Interviewer: This site on a bacterial PqqD family protein mixes acidic side chains and an arginine with hydrophobic patches. How does an antibody Fv satisfy both kinds of chemistry?

The target is: MAERTQPNKICRPREDLGIERIEDDLLILDKRNQKVHQLNTTASVIWANIIAGQETDGIVREIVETFDISPEVASQDVTRIVDEFCALGLLENPAEHSNH

The starting Fv is: VH: EVQLVESGGGLIQPGGSLRLSCAASGLTLSDYSMHWVRQAPGKGLEWVSVLLKIGNARYADSVKGRFTISRNNSKNTLYLQMNSLRAEDTAIYYCARLSSSGLDSWGQGTLVTVSS VL: DIQMTQSPSSVSASVGDRVTITCRASQGIYSLVAWYQQKPGKAPQLLIYAASNLQSGVPPRFSGSGSGTDFTLTITSLQPEDFASYYCQQDFSPLKLTFGGGTKVEIK

Computed backbone of the complex, before any changes:
């Protein structure tokens, strides 16, 4: 029985995004897909840390310190929000550019 | 017309405590993230702390554990509680409002001098 | 933390000159840079936000440009009232703002 090979994805922010700040929150301008994404404060912090090259553990620590939540909840939130960024096409694997 | 007025600065010995106030008019403090920024004599601007409009706070590493930012919504006043003061905390302290246009409203500043 | 490296630290210029101040971020911050003017004895005032947008009331001789890591503030016809210190500031990180070291503009 062959298991699916899990791809080794390194998801990185697309370089063709526009970013604006609305008070504490970031607004992502995706001209390629003609979409605008308004991030809440938690998602904005996660996005900024991804851009800074922080690993998941570092992002979780920032969220725990900032938002008064348990490490378990923070880890779940970071995972969910990063997955949403990937699903929205805001993060990409360089090896998969031509698939879109 | 937005106005921010800082007060509570003064001369204090090392290890002492002060509480700075920033009284606001023409805006509701809880609608904005509010910042403290300081400037040592003859030096540049240094960010100190933020109170996010959601109520959470962050601090520069140089003041973490010693300073506490807070607000009283009914008085529309921002505070900076400064404990364990050091000579390097000597500065003019400004409060400022963060809008989508950056720090677009600043108070006049209040001088804190930490000296033996 | 995002470091902002500002240059020059000072400049002497004549009235009417073009003055250019640069600021480099330690990482990409898109266009999320603000510029402030501080006259002696006064609080800073916002000049430019989002790299290139003039704040209301700012004279049109001021302009800003740049994106990514490299940003520029330009004064196209220096006036005597422009004697001041100028600071860039990243506002990309919502939790920690950082300022450049400042540029003192002196009028000859």
């Amino acid at each position: 029985m062959a298991e699916r090979t899990q791809p080794n994805k390194i998801c990185r922010p697309r370089e063709d995004l526009g970013i604006e700040r609305i008070e504490d929150d970031l607004l992502i301008l995706d001209k390629r897909n003609q979409k605008v994404h308004q991030l809440n404060t938690t998602a904005s912090v996660i996005w900024a840390n991804i851009i800074a090259g922080q690993e998941t553990d570092g992002i979780v620590r920032e969220i725990v310190e900032t938002f008064d939540i348990s490490p378990e909840v923070a880890s779940q939130d970071v995972t969910r929000i990063v997955d949403e960024f990937c699903a929205l096409g805001l993060l990409e694997n360089p090896a998969e550019h031509s698939n879109h | 017309e937005v106005q921010l007025v800082e007060s509570g600065g003064g001369l204090i010995q090392p290890g002492g405590s002060l509480r700075l106030s920033c009284a606001a008019s023409g805006l509701t403090l809880s609608d904005y993230s509010m910042h403290w920024v300081r400037q040592a004599p003859g030096k540049g601007l240094e960010w100190v702390s933020v109170l996010l409009k959601i109520g959470n706070a962050r601090y520069a590493d140089s003041v973490k554990g010693r300073f506490t930012i807070s607000r009283n919504n009914s008085k529309n006043t921002l505070y900076l509680q400064m404990n364990s003061l050091r000579a390097e905390d000597t500065a003019i302290y400004y409060c400022a409002r963060l809008s989508s246009s950056g720090l677009d409203s600043w108070g006049q500043g209040t001088l804190v001098t930490v000296s033996s | 933390d995002i470091q902002m490296t500002q240059s020059p630290s000072s400049v002497s210029a004549s009235v009417g000159d073009r003055v250019t101040i640069t600021c480099r971020a330690s990482q990409g911050i898109y266009s999320l840079v603000a510029w402030y003017q501080q006259k002696p004895g006064k609080a800073p005032q916002l000049l430019i936000y989002a790299a290139s947008n003039l704040q209301s009331g700012v004279p049109p001789r001021f302009s800003g440009s740049g994106s990514g890591t490299d940003f520029t503030l330009t004064i196209t016809s220096l006036q005597p009232e422009d004697f001041a210190s100028y600071y860039c500031q990243q506002d990309f990180s919502p939790l920690k703002l950082t300022f450049g070291g400042g540029t003192k503009v002196e009028i000859k």

Designer: It starts with the heavy chain (HC) making mostly polar contacts and the light chain (LC) covering most of the hydrophobic surface. Numbering is sequential along each chain. Every structure and binding effect here comes from prediction, not measurement.

Interviewer: What does LC Q27L do in CDR-L1?

Designer: Predicted binding is unchanged. Gln27 rests against target Ala52, and leucine reaches Ile51 as well, but the extra hydrophobic contact brings no clear gain. Glutamine stays.

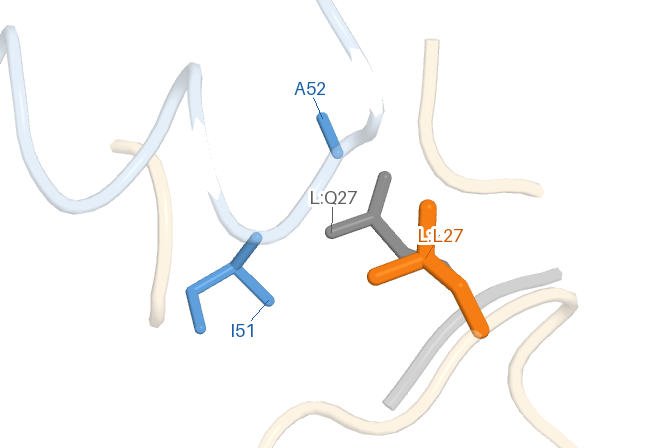
LC Q27L beside target Ile51 and Ala52, with the old side chain gray, the new one orange and target residues blue. In every panel, a dashed line is a polar contact in that particular model; the description keeps to bonds found in a majority of the models.

Interviewer: And HC K53H, in CDR-H2?

Designer: Computed binding goes down sharply. Lys53 forms a salt bridge with target Glu23, whereas the histidine design cannot be placed reliably. Histidine is shorter and mostly neutral, so it probably cannot sustain that pairing.

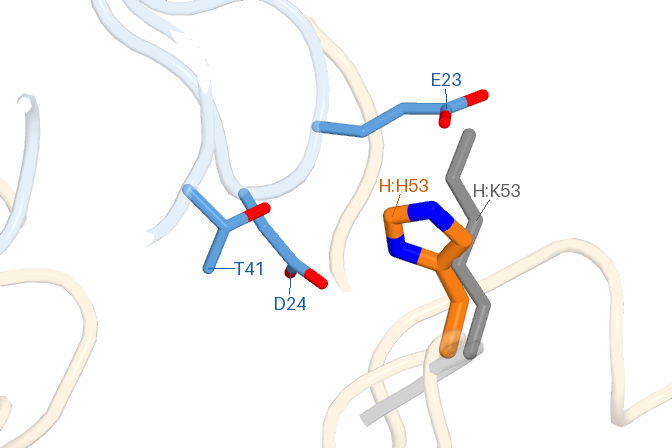
HC K53H with target Glu23, Asp24 and Thr41.

Interviewer: What about HC I54W with LC V33L and F92L?

Designer: Predicted binding is improved, making this the running best. HC Trp54 lies against target Phe67, as isoleucine did. LC Leu92, in CDR-L3, keeps phenylalanine's contacts with target Leu26, Ala48 and Ile51, while LC residue 33 makes no lasting contact either way.

Elsewhere, LC Tyr30 gains target Leu17 and a hydrogen bond to the Arg14 backbone, LC Ile2 meets Ala52, and LC Leu32 loses Arg21. The light chain may settle differently, but no single replacement can take the credit.

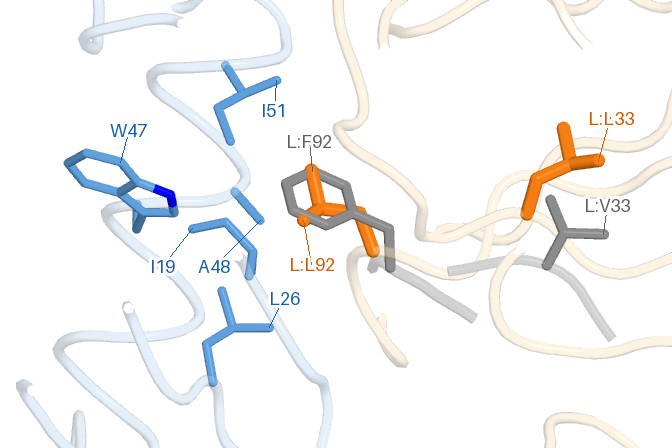
LC F92L and V33L with target Leu26, Ala48 and Ile51.

Interviewer: How do HC N56K, HC S100T and LC Y30K fare together?

Designer: They greatly reduce predicted binding. HC Lys56 gains a salt bridge to target Asp68 but loses asparagine's hydrogen bond to the Thr66 backbone. HC Thr100 keeps serine's bond to the Glu23 backbone and adds Ile22. LC Lys30 still bonds to Arg14 but gives up tyrosine's packing against Glu15 and Leu17. The losses may outweigh the gains, though the blame cannot be divided.

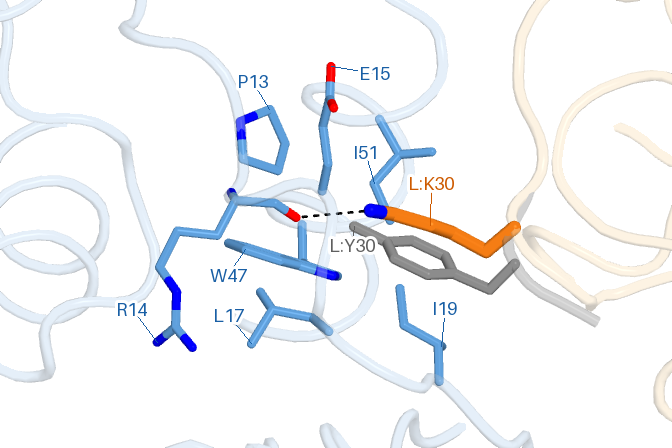
LC Y30K with target Arg14, Glu15, Leu17, Ile19 and Ile51.

Interviewer: What happens with LC Q27W, L32I and P94K?

Designer: Computed binding drops steeply. In the running best, these positions touch target Ala52, Ile19 and Glu20, and Asp24, respectively. The new arrangement is too uncertain to show whether bulk, branching or charge is responsible.

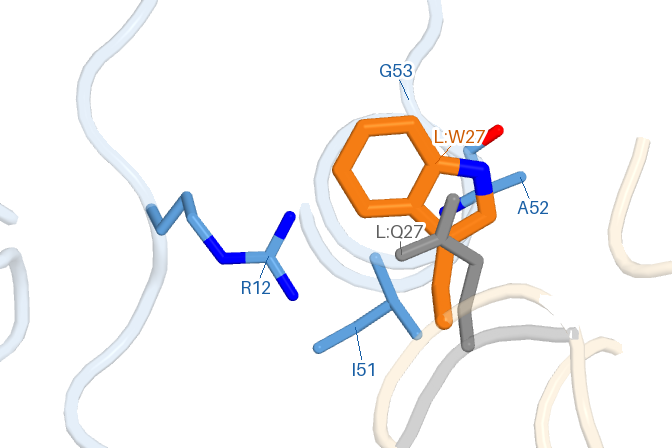
LC Q27W with target Ile51 and Ala52.

Interviewer: And LC L32Y alone?

Designer: Predicted binding is much reduced, with no dependable docking. Leu32 fits against target Ile19 and Glu20 on a strand, where a larger, rigid ring plausibly lacks room.

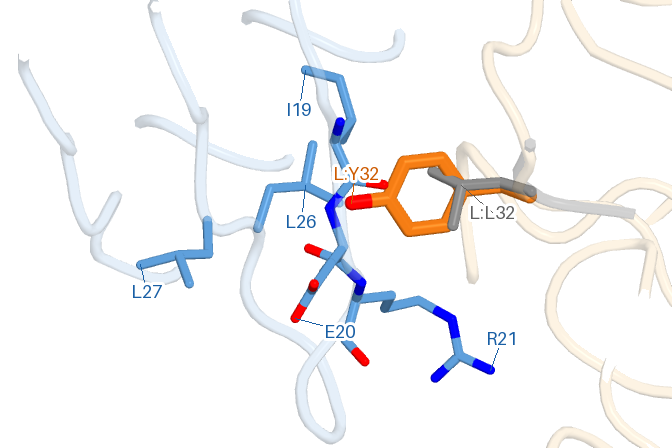
LC L32Y, laid onto the earlier design's pose, with target Ile19, Glu20 and Arg21.

Interviewer: What of HC W54G, HC L98I and LC L32F?

Designer: Computed binding goes far down, and the complex is poorly defined. Glycine removes the side chain facing target Phe67, and isoleucine reshapes the CDR-H3 residue against Arg21. The ring at LC 32 is suspect given the tyrosine result, but this design does not isolate it.

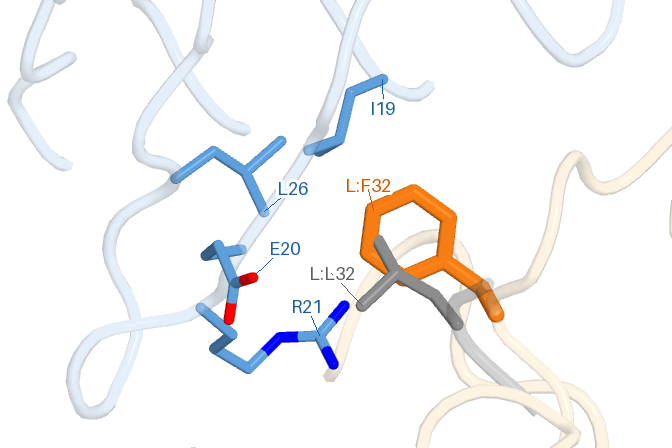
LC L32F with target Ile19, Glu20 and Arg21.

Interviewer: How about LC Y30I?

Designer: The loss in predicted binding is large. Tyr30 spans target Glu15, Leu17, Ile19 and Ile51 while bonding to the Arg14 backbone. Isoleucine yields no trustworthy pose, which suggests that hydrophobicity alone cannot replace tyrosine's reach and polar tip.

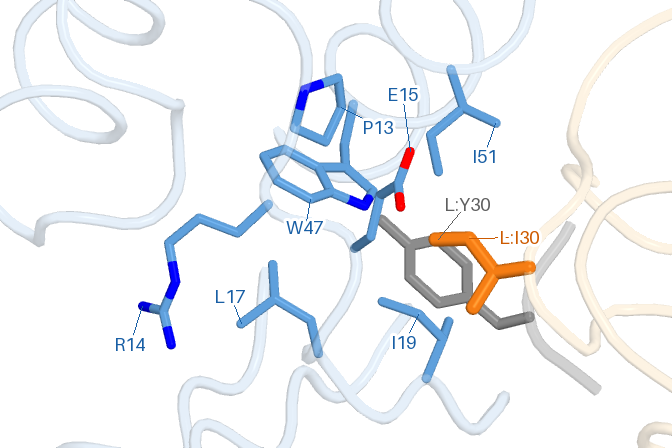
LC Y30I with target Arg14, Leu17, Ile19 and Ile51.

Interviewer: Now take HC D31S with LC K96Y.

Designer: Computed binding holds about level. Neither residue at HC 31 steadily touches the target. LC Tyr96 trades lysine's salt bridge with target Glu62 for a hydrogen bond and packing, perhaps an even exchange. Neither replacement is kept.

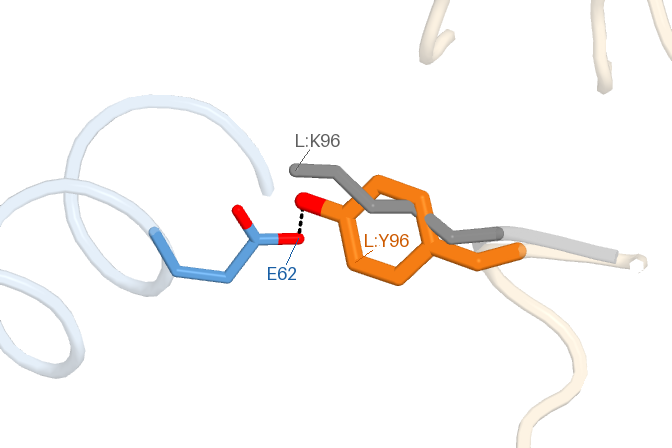
LC K96Y with target Glu62.

Interviewer: What does HC W54K do?

Designer: Computed binding goes up, and this becomes the running best. Tryptophan leaned on target Phe67, yet lysine has no persistent partner, so the contacts do not explain the gain. A positive charge may suit the generally acidic surface.

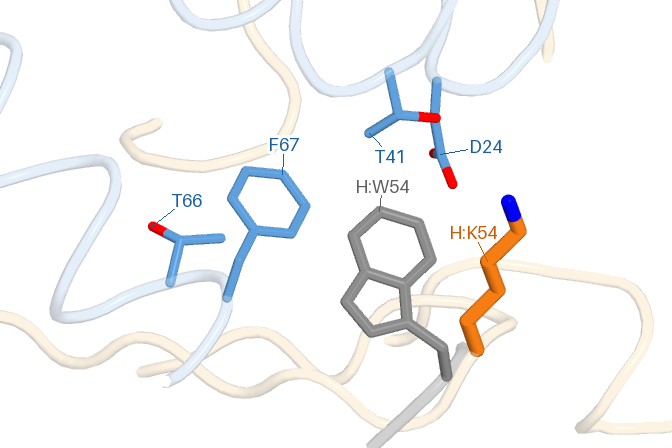
HC W54K with target Asp24, Thr66 and Phe67.

Interviewer: And HC R58Y, in the same loop?

Designer: Predicted binding is heavily reduced. Arg58 forms salt bridges with target Glu62 and Glu65 and hydrogen-bonds to Thr66, all on a helix. Tyrosine only packs against Thr66 and Phe67. HC Asn56 also loses its bond to Thr66, and HC Leu98 and Ser99 let go of Arg21, so arginine seems to position the wider interface.

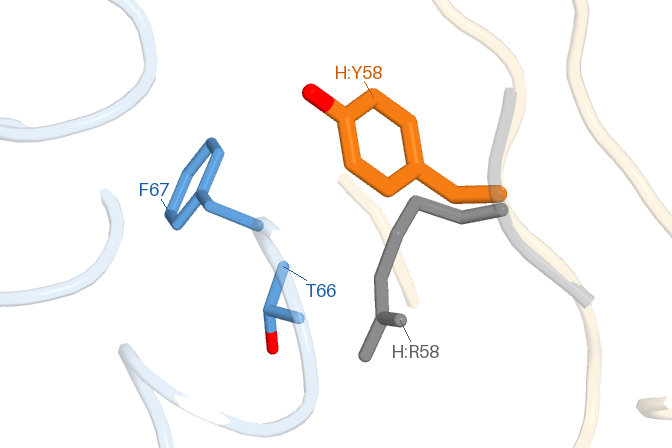
HC R58Y, with the old binder laid onto the new pose, beside target Thr66 and Phe67.

Interviewer: What about LC L92I and P94I?

Designer: The pair improves predicted binding and becomes the running best. Ile92 keeps target Leu26 and Ile51 but loses Ala48, while Ile94 adds Arg21 to proline's contact with Asp24. LC Lys96 loses its salt bridge to Glu62. Closer packing around Arg21 could explain the gain, but the two replacements are not separated.

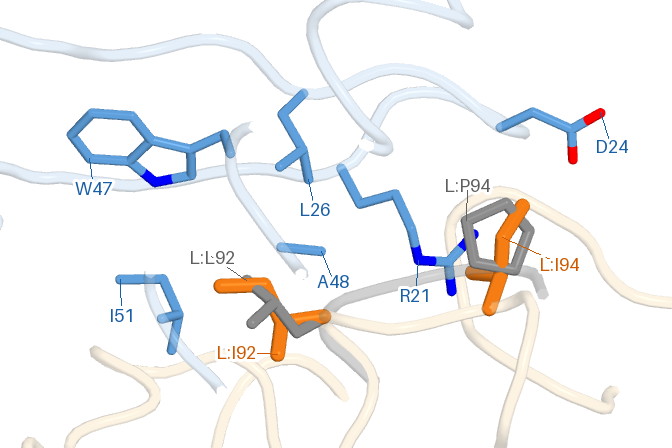
LC L92I and P94I with target Arg21, Asp24, Leu26 and Ile51.

Interviewer: How do HC N56W, S101L and G102V compare?

Designer: Computed binding goes down a long way. Trp56 covers target Thr41, Thr66 and Phe67 but lacks the bond to the Thr66 backbone. In CDR-H3, Ser101 and Gly102 only grazed target Arg21. Leu101 now presses against it, Val102 makes no steady contact, and HC Leu98 and Ser99 lose their hold on it. Added bulk may displace better interactions.

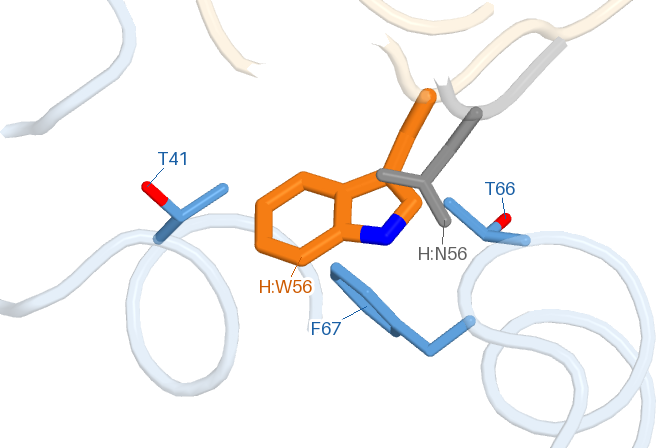
HC N56W with target Thr41, Thr66 and Phe67.

Interviewer: And LC S93G?

Designer: Predicted binding is essentially the same. Serine and glycine both just brush target Ala48, so this side chain probably contributes little. Serine stays.

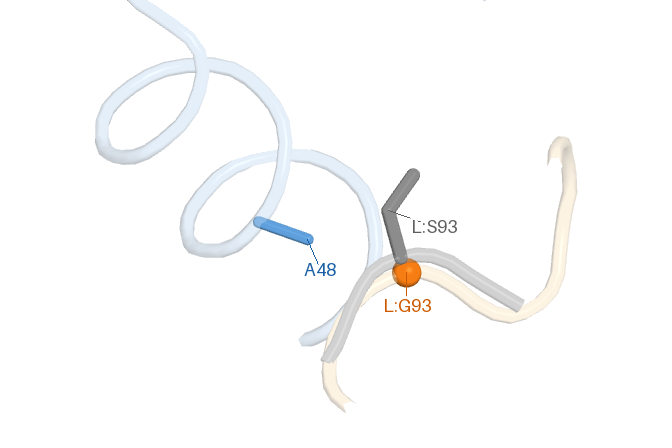
LC S93G with target Ala48.

Interviewer: What does LC D91Q do?

Designer: There is no clear change in computed binding. Glutamine keeps the backbone hydrogen bond to target Arg21 but loses aspartate's salt bridge and packing, and HC Leu98 and Ser99 lose Arg21 too. Possibly compensating, LC Ile92 bonds to Arg21 through its backbone and trades Leu26 for Ala48, while LC Lys96 regains Glu62. Aspartate stays.

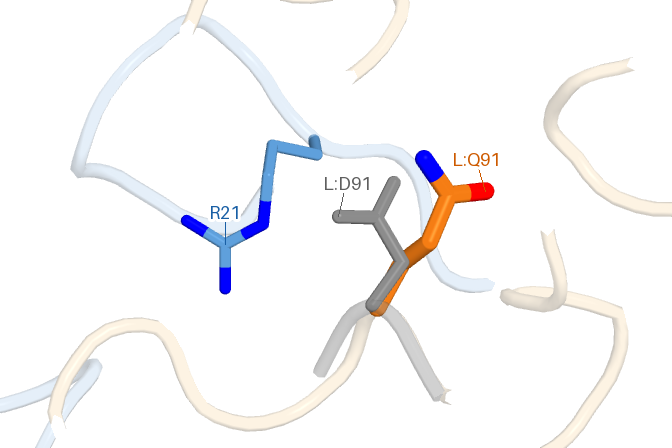
LC D91Q with target Arg21.

Interviewer: Which design is best overall?

Designer: The one carrying HC I54K and LC V33L, F92I and P94I relative to the start. Its predicted binding is greatly improved, and its interface is modelled with confidence.

Its sequence is: VH: EVQLVESGGGLIQPGGSLRLSCAASGLTLSDYSMHWVRQAPGKGLEWVSVLLKKGNARYADSVKGRFTISRNNSKNTLYLQMNSLRAEDTAIYYCARLSSSGLDSWGQGTLVTVSS VL: DIQMTQSPSSVSASVGDRVTITCRASQGIYSLLAWYQQKPGKAPQLLIYAASNLQSGVPPRFSGSGSGTDFTLTITSLQPEDFASYYCQQDISILKLTFGGGTKVEIK

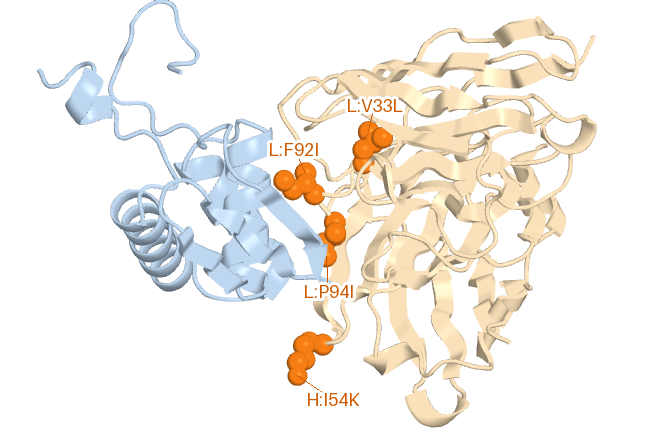
The whole final complex, with the target pale blue, the binder pale orange and side chains that differ from the start as orange spheres.

Interviewer: So what does this target want from a binder?

Designer: The predictions favor long, positive side chains facing its acids: HC Lys53 at target Glu23, and HC Arg58 at Glu62 and Glu65. They favor LC Tyr30 across the patch around target Leu17 and Ile19, and aliphatic residues at LC 32, 92 and 94. Target Arg21 is held by HC Leu98, the HC Ser99 backbone and LC Asp91, though that salt bridge appears replaceable. At HC 54, lysine is preferred to tryptophan.

They argue against rings at LC 32, shortening LC 30, and removing the charge at HC 53 or 58. Asparagine looks safest at HC 56, although its replacements only come in combinations. Extra contacts appear to be poor compensation for disturbing these anchors.